# Fitting a minibinder to a bacterial SH3 domain

A surface made of aromatic rings interspersed with charged side chains poses a double problem. A binder must cover the rings closely with nonpolar groups, yet give each nearby charge a partner or leave it in water. The surface here belongs to an SH3 domain-containing protein from Bacillaceae, and the binder is a helical minibinder of 65 residues.

Target sequence: MIQDKQCNMFKVMKQHKSSYPNPIQLSKNQAVIAGEKYSGNESWERWVYCFTLDKKLEGWVPEQIIKKVGKEALIIEDYIAKELNVEVGERIIKRKELNGWLWVKNVETEEEGWVPQENVKPIAVEE

Starting binder: SEEEVREFEARMAGKLSRLPPPARRLFVAILRAAKDNEAAYRRVEGMSVDELRAFLERVAREEQQ

All structures and binding outcomes here are computed, and none is measured. Every edit is made in the binder, and each mutant is built from and compared with the incumbent, the best design so far.

## 1. P20->F/R25->H

The binder's loop residue P20 lies against target Y38, W44 and W60. Its R25, in helix 2, rests on target W101 and P116 and forms a salt bridge with E118. Briefly, what is P20->F/R25->H predicted to do to binding?

It impairs it severely, and the mutant cannot be placed reliably on the target. Phenylalanine may be too bulky for the space that proline fills, but the two edits cannot be judged separately.

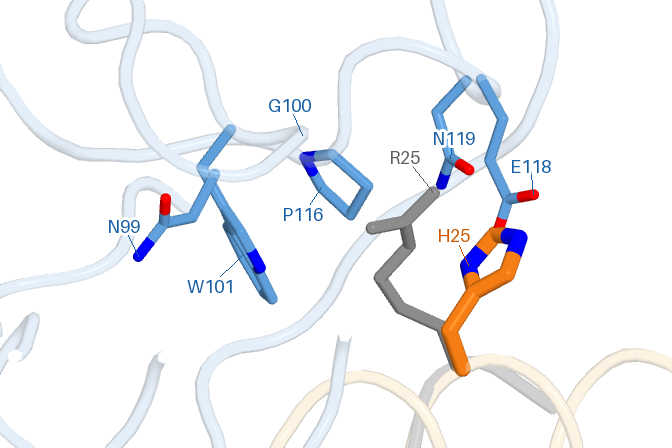
R25->H overlaid on the incumbent's pose near target W101, P116 and E118, with the old side chain gray, the new one orange and target residues blue. Only one of the repeated predictions is pictured each time, with dashes for its possible hydrogen bonds; the text goes by what most predictions agree on, which may be fewer bonds.

## 2. L19->D/R24->V

The backbone of the binder's loop residue L19 hydrogen-bonds to target W60. R24, in helix 2, hydrogen-bonds to target S19 and Y20, touches W101 and pairs with E83. Is L19->D/R24->V bad news for predicted binding?

Yes, it suffers badly, and no dependable binding geometry emerges. Valine cannot pair with target E83, and aspartate puts a charge where a hydrophobic side chain was. Either could be responsible.

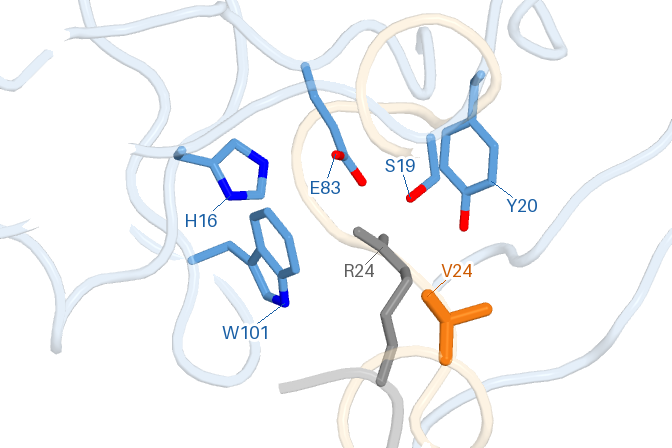
R24->V overlaid on the incumbent's pose, with target S19, Y20, E83 and W101.

## 3. R6->Q/R18->Q/R25->H/R53->P

In helix 1, the binder's R6 sits near the like-charged target K17, and R18 leans on target Y49. R25 pairs with target E118, while R53 in helix 4 touches target Y38 and W44. Is the modelled interaction reinforced by R6->Q/R18->Q/R25->H/R53->P?

No, it is undermined, and the mutant's placement is uncertain. Losing four arginines may reduce attraction to the acidic side chains of the site, and proline may disrupt helix 4.

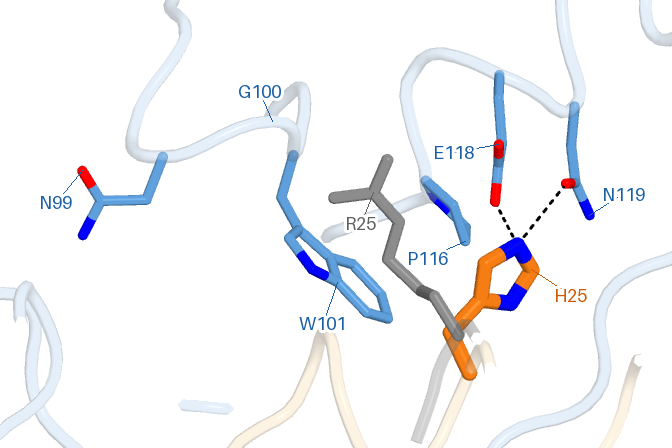
R25->H beside target W101, P116, E118 and N119.

## 4. A23->Y/R25->N

The binder's A23, in helix 2, sets its methyl group against target W44, and R25 reaches target W101, P116 and E118. In the computational model, does A23->Y/R25->N tighten or loosen the complex?

It loosens it, leaving no trustworthy arrangement to inspect. Tyrosine may crowd target W44, and asparagine may be too short to replace the contacts of R25.

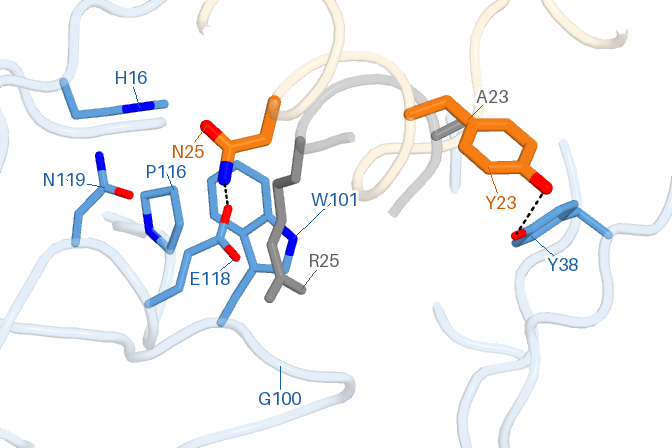
R25->N and A23->Y, with target Y38, W101, P116 and E118.

## 5. F8->L

The binder's F8, in helix 1, makes no lasting contact with the target. Is the F8->L mutant predicted to bind more tightly than the incumbent?

Yes, more tightly, and it becomes the new incumbent. L8 also stays clear of the target, so contacts do not explain the gain. An effect on how the binder's own helices fit together is possible.

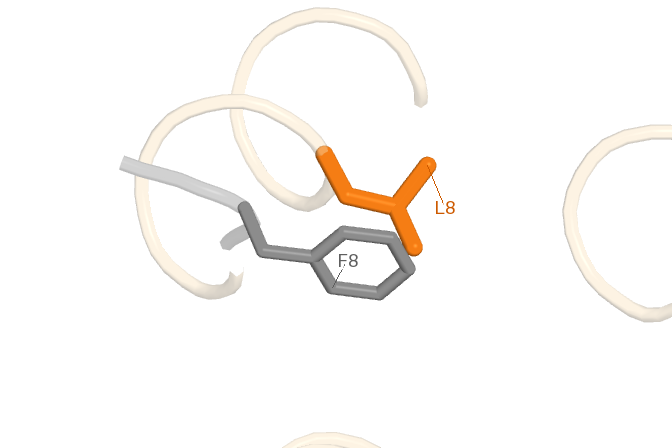
F8->L, with no target residue close enough to be drawn.

## 6. S17->E/P22->E/A23->Y/V28->I

The binder's S17, in helix 1, touches target Y20 and hydrogen-bonds through the backbone to W60. In helix 2, P22 nestles against target S43, W44 and W47, A23 meets W44, and V28 has no steady partner. In short, how does S17->E/P22->E/A23->Y/V28->I affect predicted binding?

It impairs it greatly, and the model finds no convincing complex. New charges and a large ring probably fit poorly against the target's aromatic residues, though no single edit can be blamed.

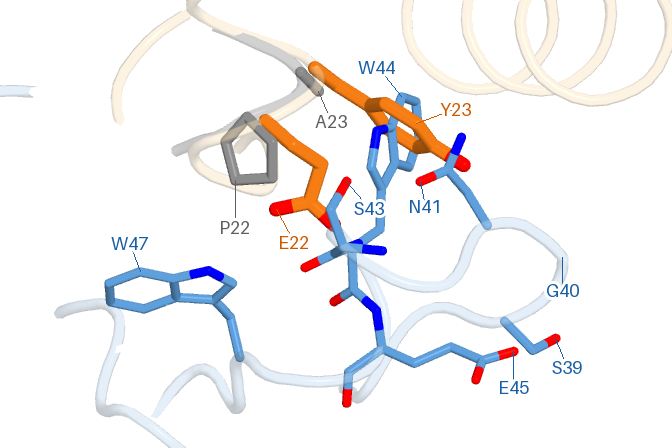
P22->E and A23->Y overlaid on the incumbent's pose, with target S43, W44, E45 and W47.

## 7. R6->E/L19->W/P21->V/R53->V

The binder's R6 grazes target Q15 and K17, L19 makes its backbone bond to target W60, and R53 hydrogen-bonds to target Y38. P21, at the start of helix 2, sits among target W47, W60 and W101. Does R6->E/L19->W/P21->V/R53->V spell trouble for predicted binding?

Yes, serious trouble, with no reliable docking. SH3 domains typically cradle proline rings between aromatic side chains, so losing P21 is a plausible cause, although the other edits may contribute.

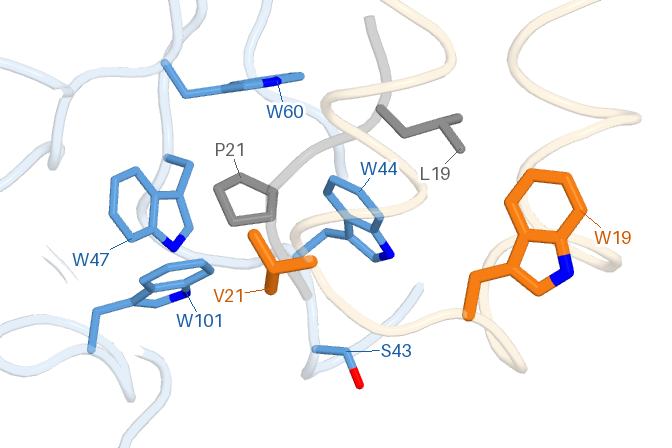
P21->V and L19->W, with target W44, W47, W60 and W101.

## 8. R18->M/A23->F

The binder's R18 lies along target Y49, and A23 is next to target W44. Is the interaction expected to be reinforced by R18->M/A23->F?

No, it is heavily undermined, and the binder's position becomes uncertain. Methionine keeps a long chain but lacks the positive charge that can attract an aromatic ring. Phenylalanine may also overfill the space beside target W44.

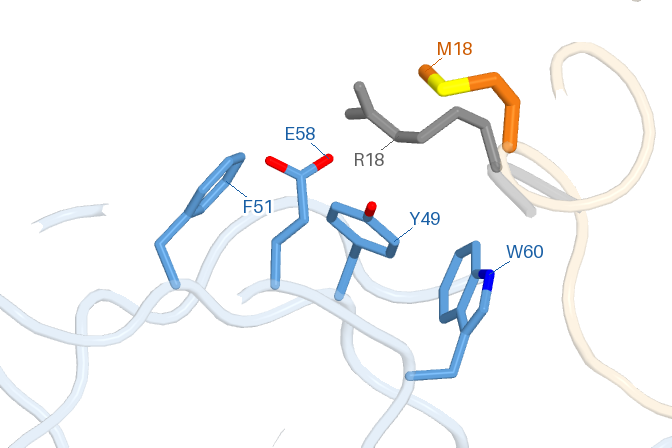
R18->M near target Y49, F51, E58 and W60.

## 9. R24->D

The binder's R24 hydrogen-bonds to target S19 and forms a salt bridge with target E83. Does R24->D tighten or loosen the modelled complex?

It loosens it drastically, and no credible binding mode remains. This edit stands alone, so the loss belongs to position 24. Aspartate probably turns attraction to target E83 into repulsion.

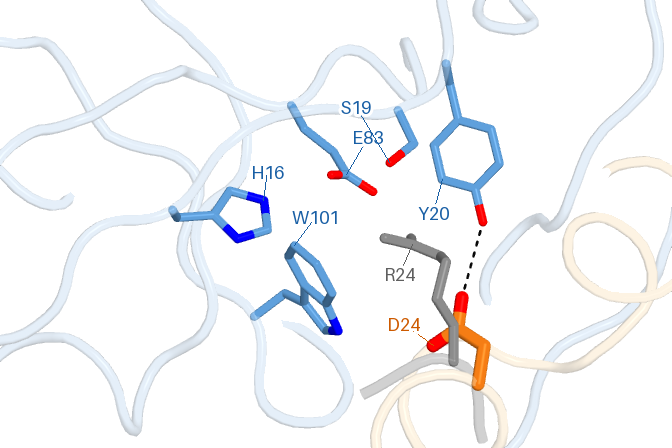
R24->D near target S19, Y20, E83 and W101.

## 10. E57->N

The binder's E57, in helix 4, rests against target W44. Is the E57->N mutant computed to bind more tightly than the incumbent?

No, less tightly. N57 touches and hydrogen-bonds to target Y38, binder L26 and A60 reach target W44, and binder R24 settles against target Y20. However, binder R53 loses its own bond to Y38, while binder P20 and P22 lose touch with target W44 and S43, respectively. The new bond appears to be an exchange, and the contacts alone do not show why the balance is unfavorable.

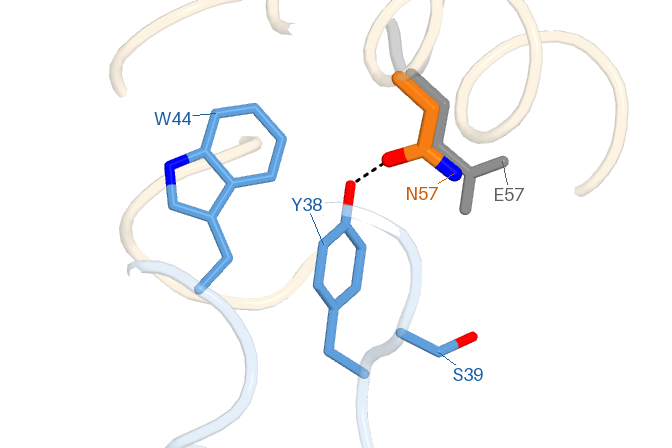
E57->N with target Y38, S39 and W44.

## 11. S17->A/R25->H/A29->N/E57->N

The binder's S17 contacts target Y20 and W60, R25 contacts target W101, P116 and E118, and E57 touches target W44. A29, in helix 2, has no steady partner. Briefly, what does S17->A/R25->H/A29->N/E57->N do to predicted binding?

It improves it, and all four edits join F8->L in the new incumbent. A17 keeps the backbone bond to target W60. H25 lies against target P116 and hydrogen-bonds to E118 and N119, while N29 bonds to target K14 and E118. N57 again takes over from R53 in bonding to target Y38, and also touches G40. Binder P20 trades target W44 for W47, and binder L26 and A60 move against W44.

The polar network around target E118 may explain the gain, but no edit is isolated. E57->N loses ground alone and R25->H appears in earlier losing mutants, so their value seems to depend on the accompanying edits.

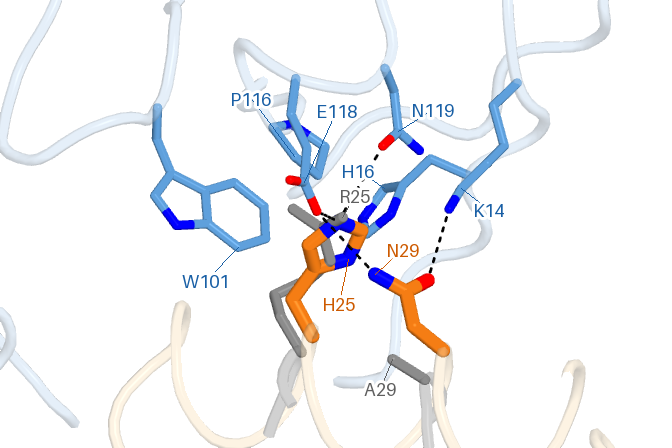
R25->H and A29->N, with target K14, P116, E118 and N119.

## 12. R6->D/P21->M/R24->D/N57->Y

The binder's R6 is near target K17, P21 sits among target W47, W60 and W101, R24 pairs with target E83, and N57 bonds to target Y38. Is R6->D/P21->M/R24->D/N57->Y bad news for binding in the model?

Yes, very bad news, and the complex is left poorly defined. R24->D is highly damaging alone in an earlier design and could account for this, so little can be learned about the other edits.

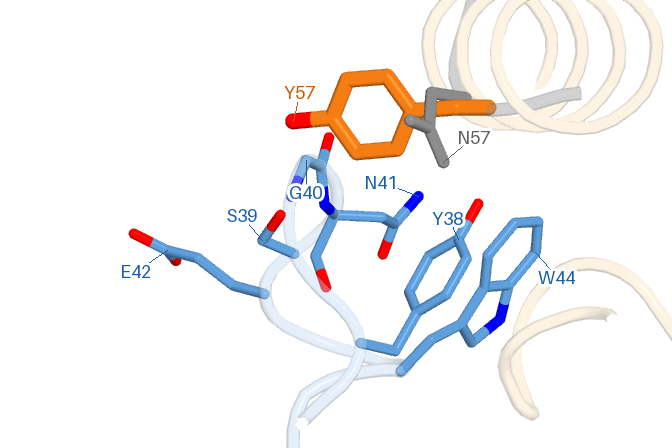
N57->Y overlaid on the incumbent's pose, with target Y38, G40, N41 and W44.

## 13. R24->K

The binder's R24 still hydrogen-bonds to target S19 and pairs with target E83. Is the predicted interaction reinforced by R24->K?

No, it is left about as is, and the incumbent keeps its arginine. K24 lies against target Y20 without the hydrogen bond or the salt bridge. Set beside the aspartate result, this suggests that a long, positive side chain matters more here than those particular bonds.

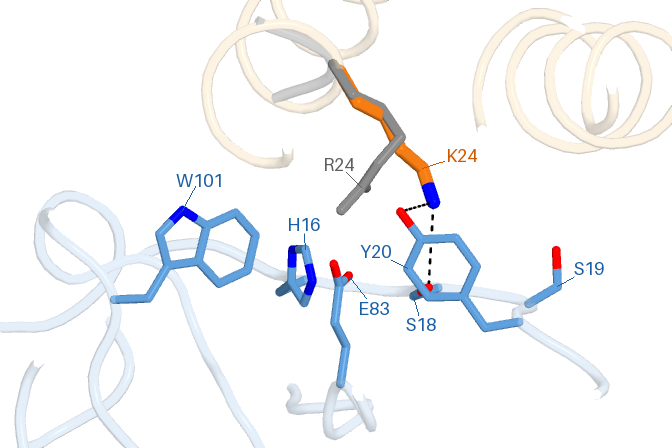
R24->K near target S19, Y20, E83 and W101.

## 14. R18->L/L19->V/P20->R/L56->F

The binder's R18 now pairs with target E58 as well as touching Y49. L19 bonds through the backbone to target W60, P20 fits against target Y38, W47 and W60, and L56 in helix 4 touches target W44. In the model, does R18->L/L19->V/P20->R/L56->F tighten or loosen the complex?

It loosens it sharply, and the binder has no well-defined position. The mutant removes a salt bridge and puts a long, charged chain where proline meets aromatic rings. Both are plausible costs, but they cannot be separated from the other edits.

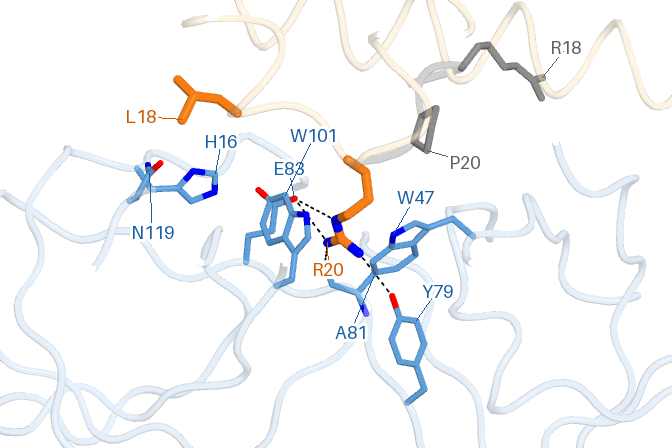
P20->R and R18->L, with target W47, Y79, E83 and W101.

## 15. R18->A/P21->A/L26->M/R61->D

The binder's R18 engages target Y49 and E58, and P21 contacts target W47, W60 and W101. L26, in helix 2, touches target W44, while R61, in helix 4, just brushes target G40. Is the R18->A/P21->A/L26->M/R61->D mutant expected to bind more tightly than the incumbent?

No, far less tightly. A18 only skims target Y38 and W60, and A21 keeps target W47 and W101 but loses W60. M26 still meets target W44, and D61 gains a hydrogen bond to target N41. The contacts lost by the two alanines probably outweigh that gain.

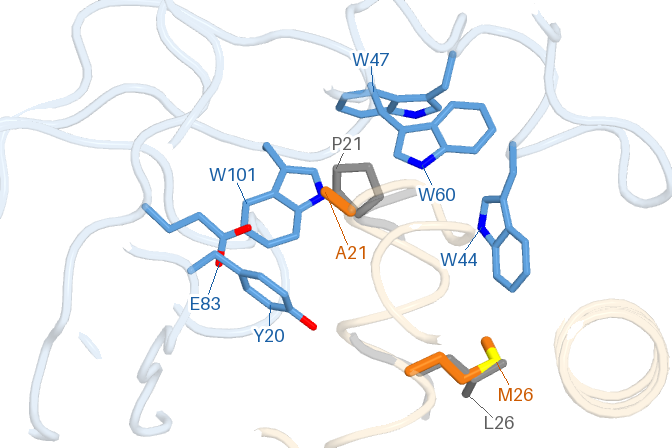
P21->A and L26->M, with target W44, W47, W60 and W101.

## 16. L26->I

The binder's L26 presses against target W44. What is the predicted effect of L26->I on binding?

Impairment, and a large one. I26 hardly reaches target W44. Binder N57 shifts from target G40 to W44, binder P20 loses target W47, and binder N29 loses its bond to target K14. Isoleucine branches closer to the backbone than leucine, which may shorten its reach and unsettle neighboring contacts.

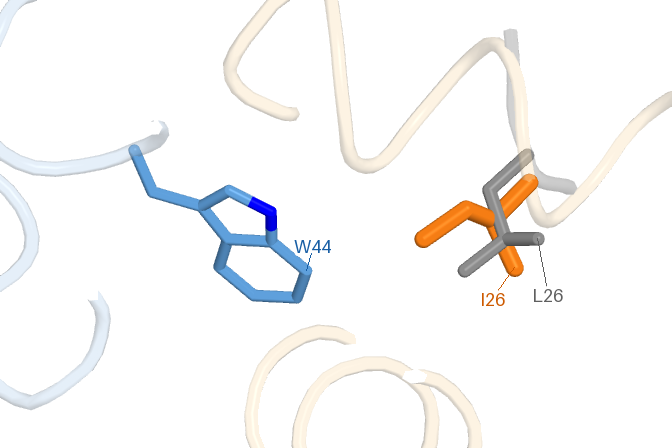
L26->I beside target W44.

## 17. R18->I

The binder's R18 lies on target Y49 and forms a salt bridge with target E58. Is R18->I bad news for computed binding?

Yes, it suffers greatly. I18 loses both partners and makes only glancing contact with target W60. This single edit suggests that the position needs arginine's reach and charge, in keeping with the losses in every other mutant that replaces it.

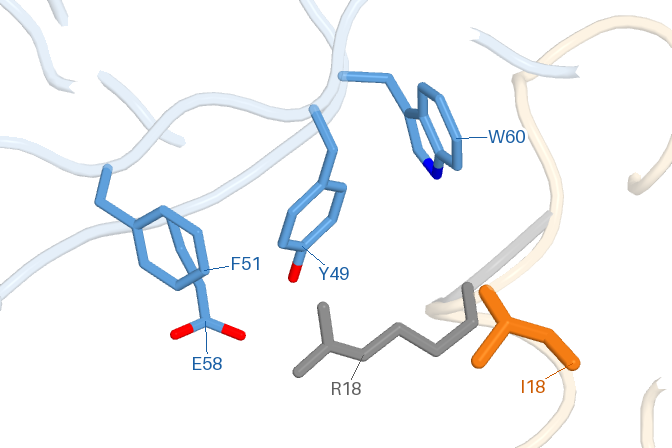
R18->I near target Y49, F51, E58 and W60.

## 18. A23->Y

The binder's A23 sits directly against target W44. Is the modelled interaction likely to be reinforced by A23->Y?

No, it is strongly undermined, and the mutant cannot be docked with any certainty. There is probably room for a methyl group but not a ring, which also fits the earlier mutants with tyrosine or phenylalanine here.

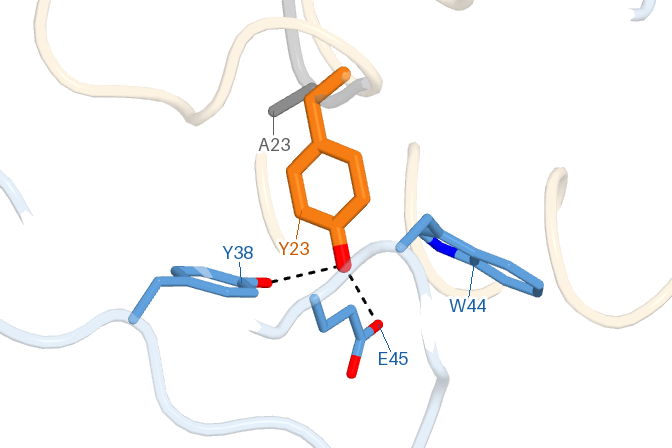
A23->Y near target Y38, W44 and E45.

## 19. S1->G/E63->A

Neither the binder's N-terminal S1 nor its E63, in helix 4, has a steady contact with the target. In the computational model, does S1->G/E63->A tighten or loosen the complex?

It tightens it, and both edits are carried forward. Neither new residue makes a steady contact, so the interface offers no direct explanation. Alanine may stabilize helix 4, or losing a negative charge may suit the acidic site.

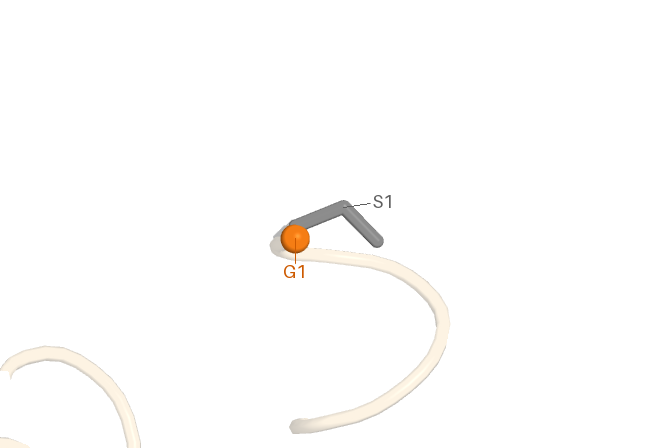
S1->G, with no target residue near enough to be drawn.

## What this target wants from a binder

The best design overall is mutant 19, which carries S1->G/F8->L/S17->A/R25->H/A29->N/E57->N/E63->A. It is predicted to bind far better than the starting design, and its interface is modelled with confidence.

Final binder: GEEEVRELEARMAGKLARLPPPARHLFVNILRAAKDNEAAYRRVEGMSVDELRAFLNRVAREAQQ

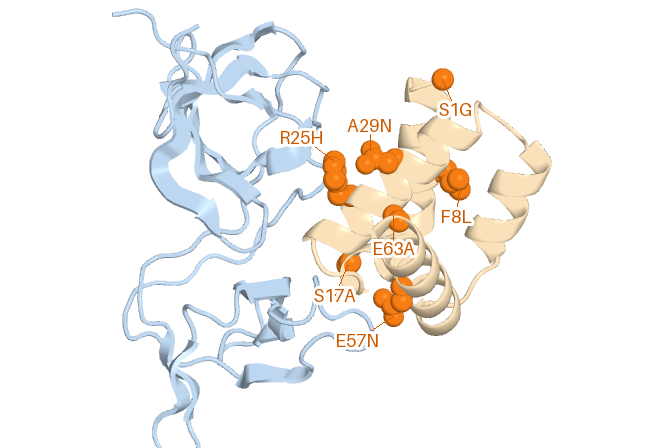
The whole final complex, with the target pale blue, the binder pale orange and the side chains that differ from the start as orange spheres.

The predictions favor a compact, nonpolar center. Binder P20, P21 and P22 fit among target Y38, W44, W47, W60 and W101, while the backbone at binder positions 17 and 19 bonds to W60. Every mutant that replaces one of these prolines fares much worse, although each also carries other edits. Against target W44, single edits support a small residue at binder position 23 and leucine over isoleucine at 26, with binder L56 and A60 adding cover.

On either side, the predictions favor long, positive side chains. Binder R18 lies on target Y49 and pairs with a glutamate, E36 in the final model and E58 earlier. Binder position 24, near target Y20 and E83, accepts arginine or lysine. At the rim, hydrogen bonds run from binder H25 to target E118 and N119, from binder N29 to target K14, and from binder N57 to target Y38, but these residues are supported only as a set, together with A17.

The clearest things to avoid, by these predictions, are an aromatic ring at binder position 23, a negative charge at 24, and isoleucine at 18 or 26. Positions away from the interface are also worth varying, since edits there improve predicted binding without making steady target contacts themselves.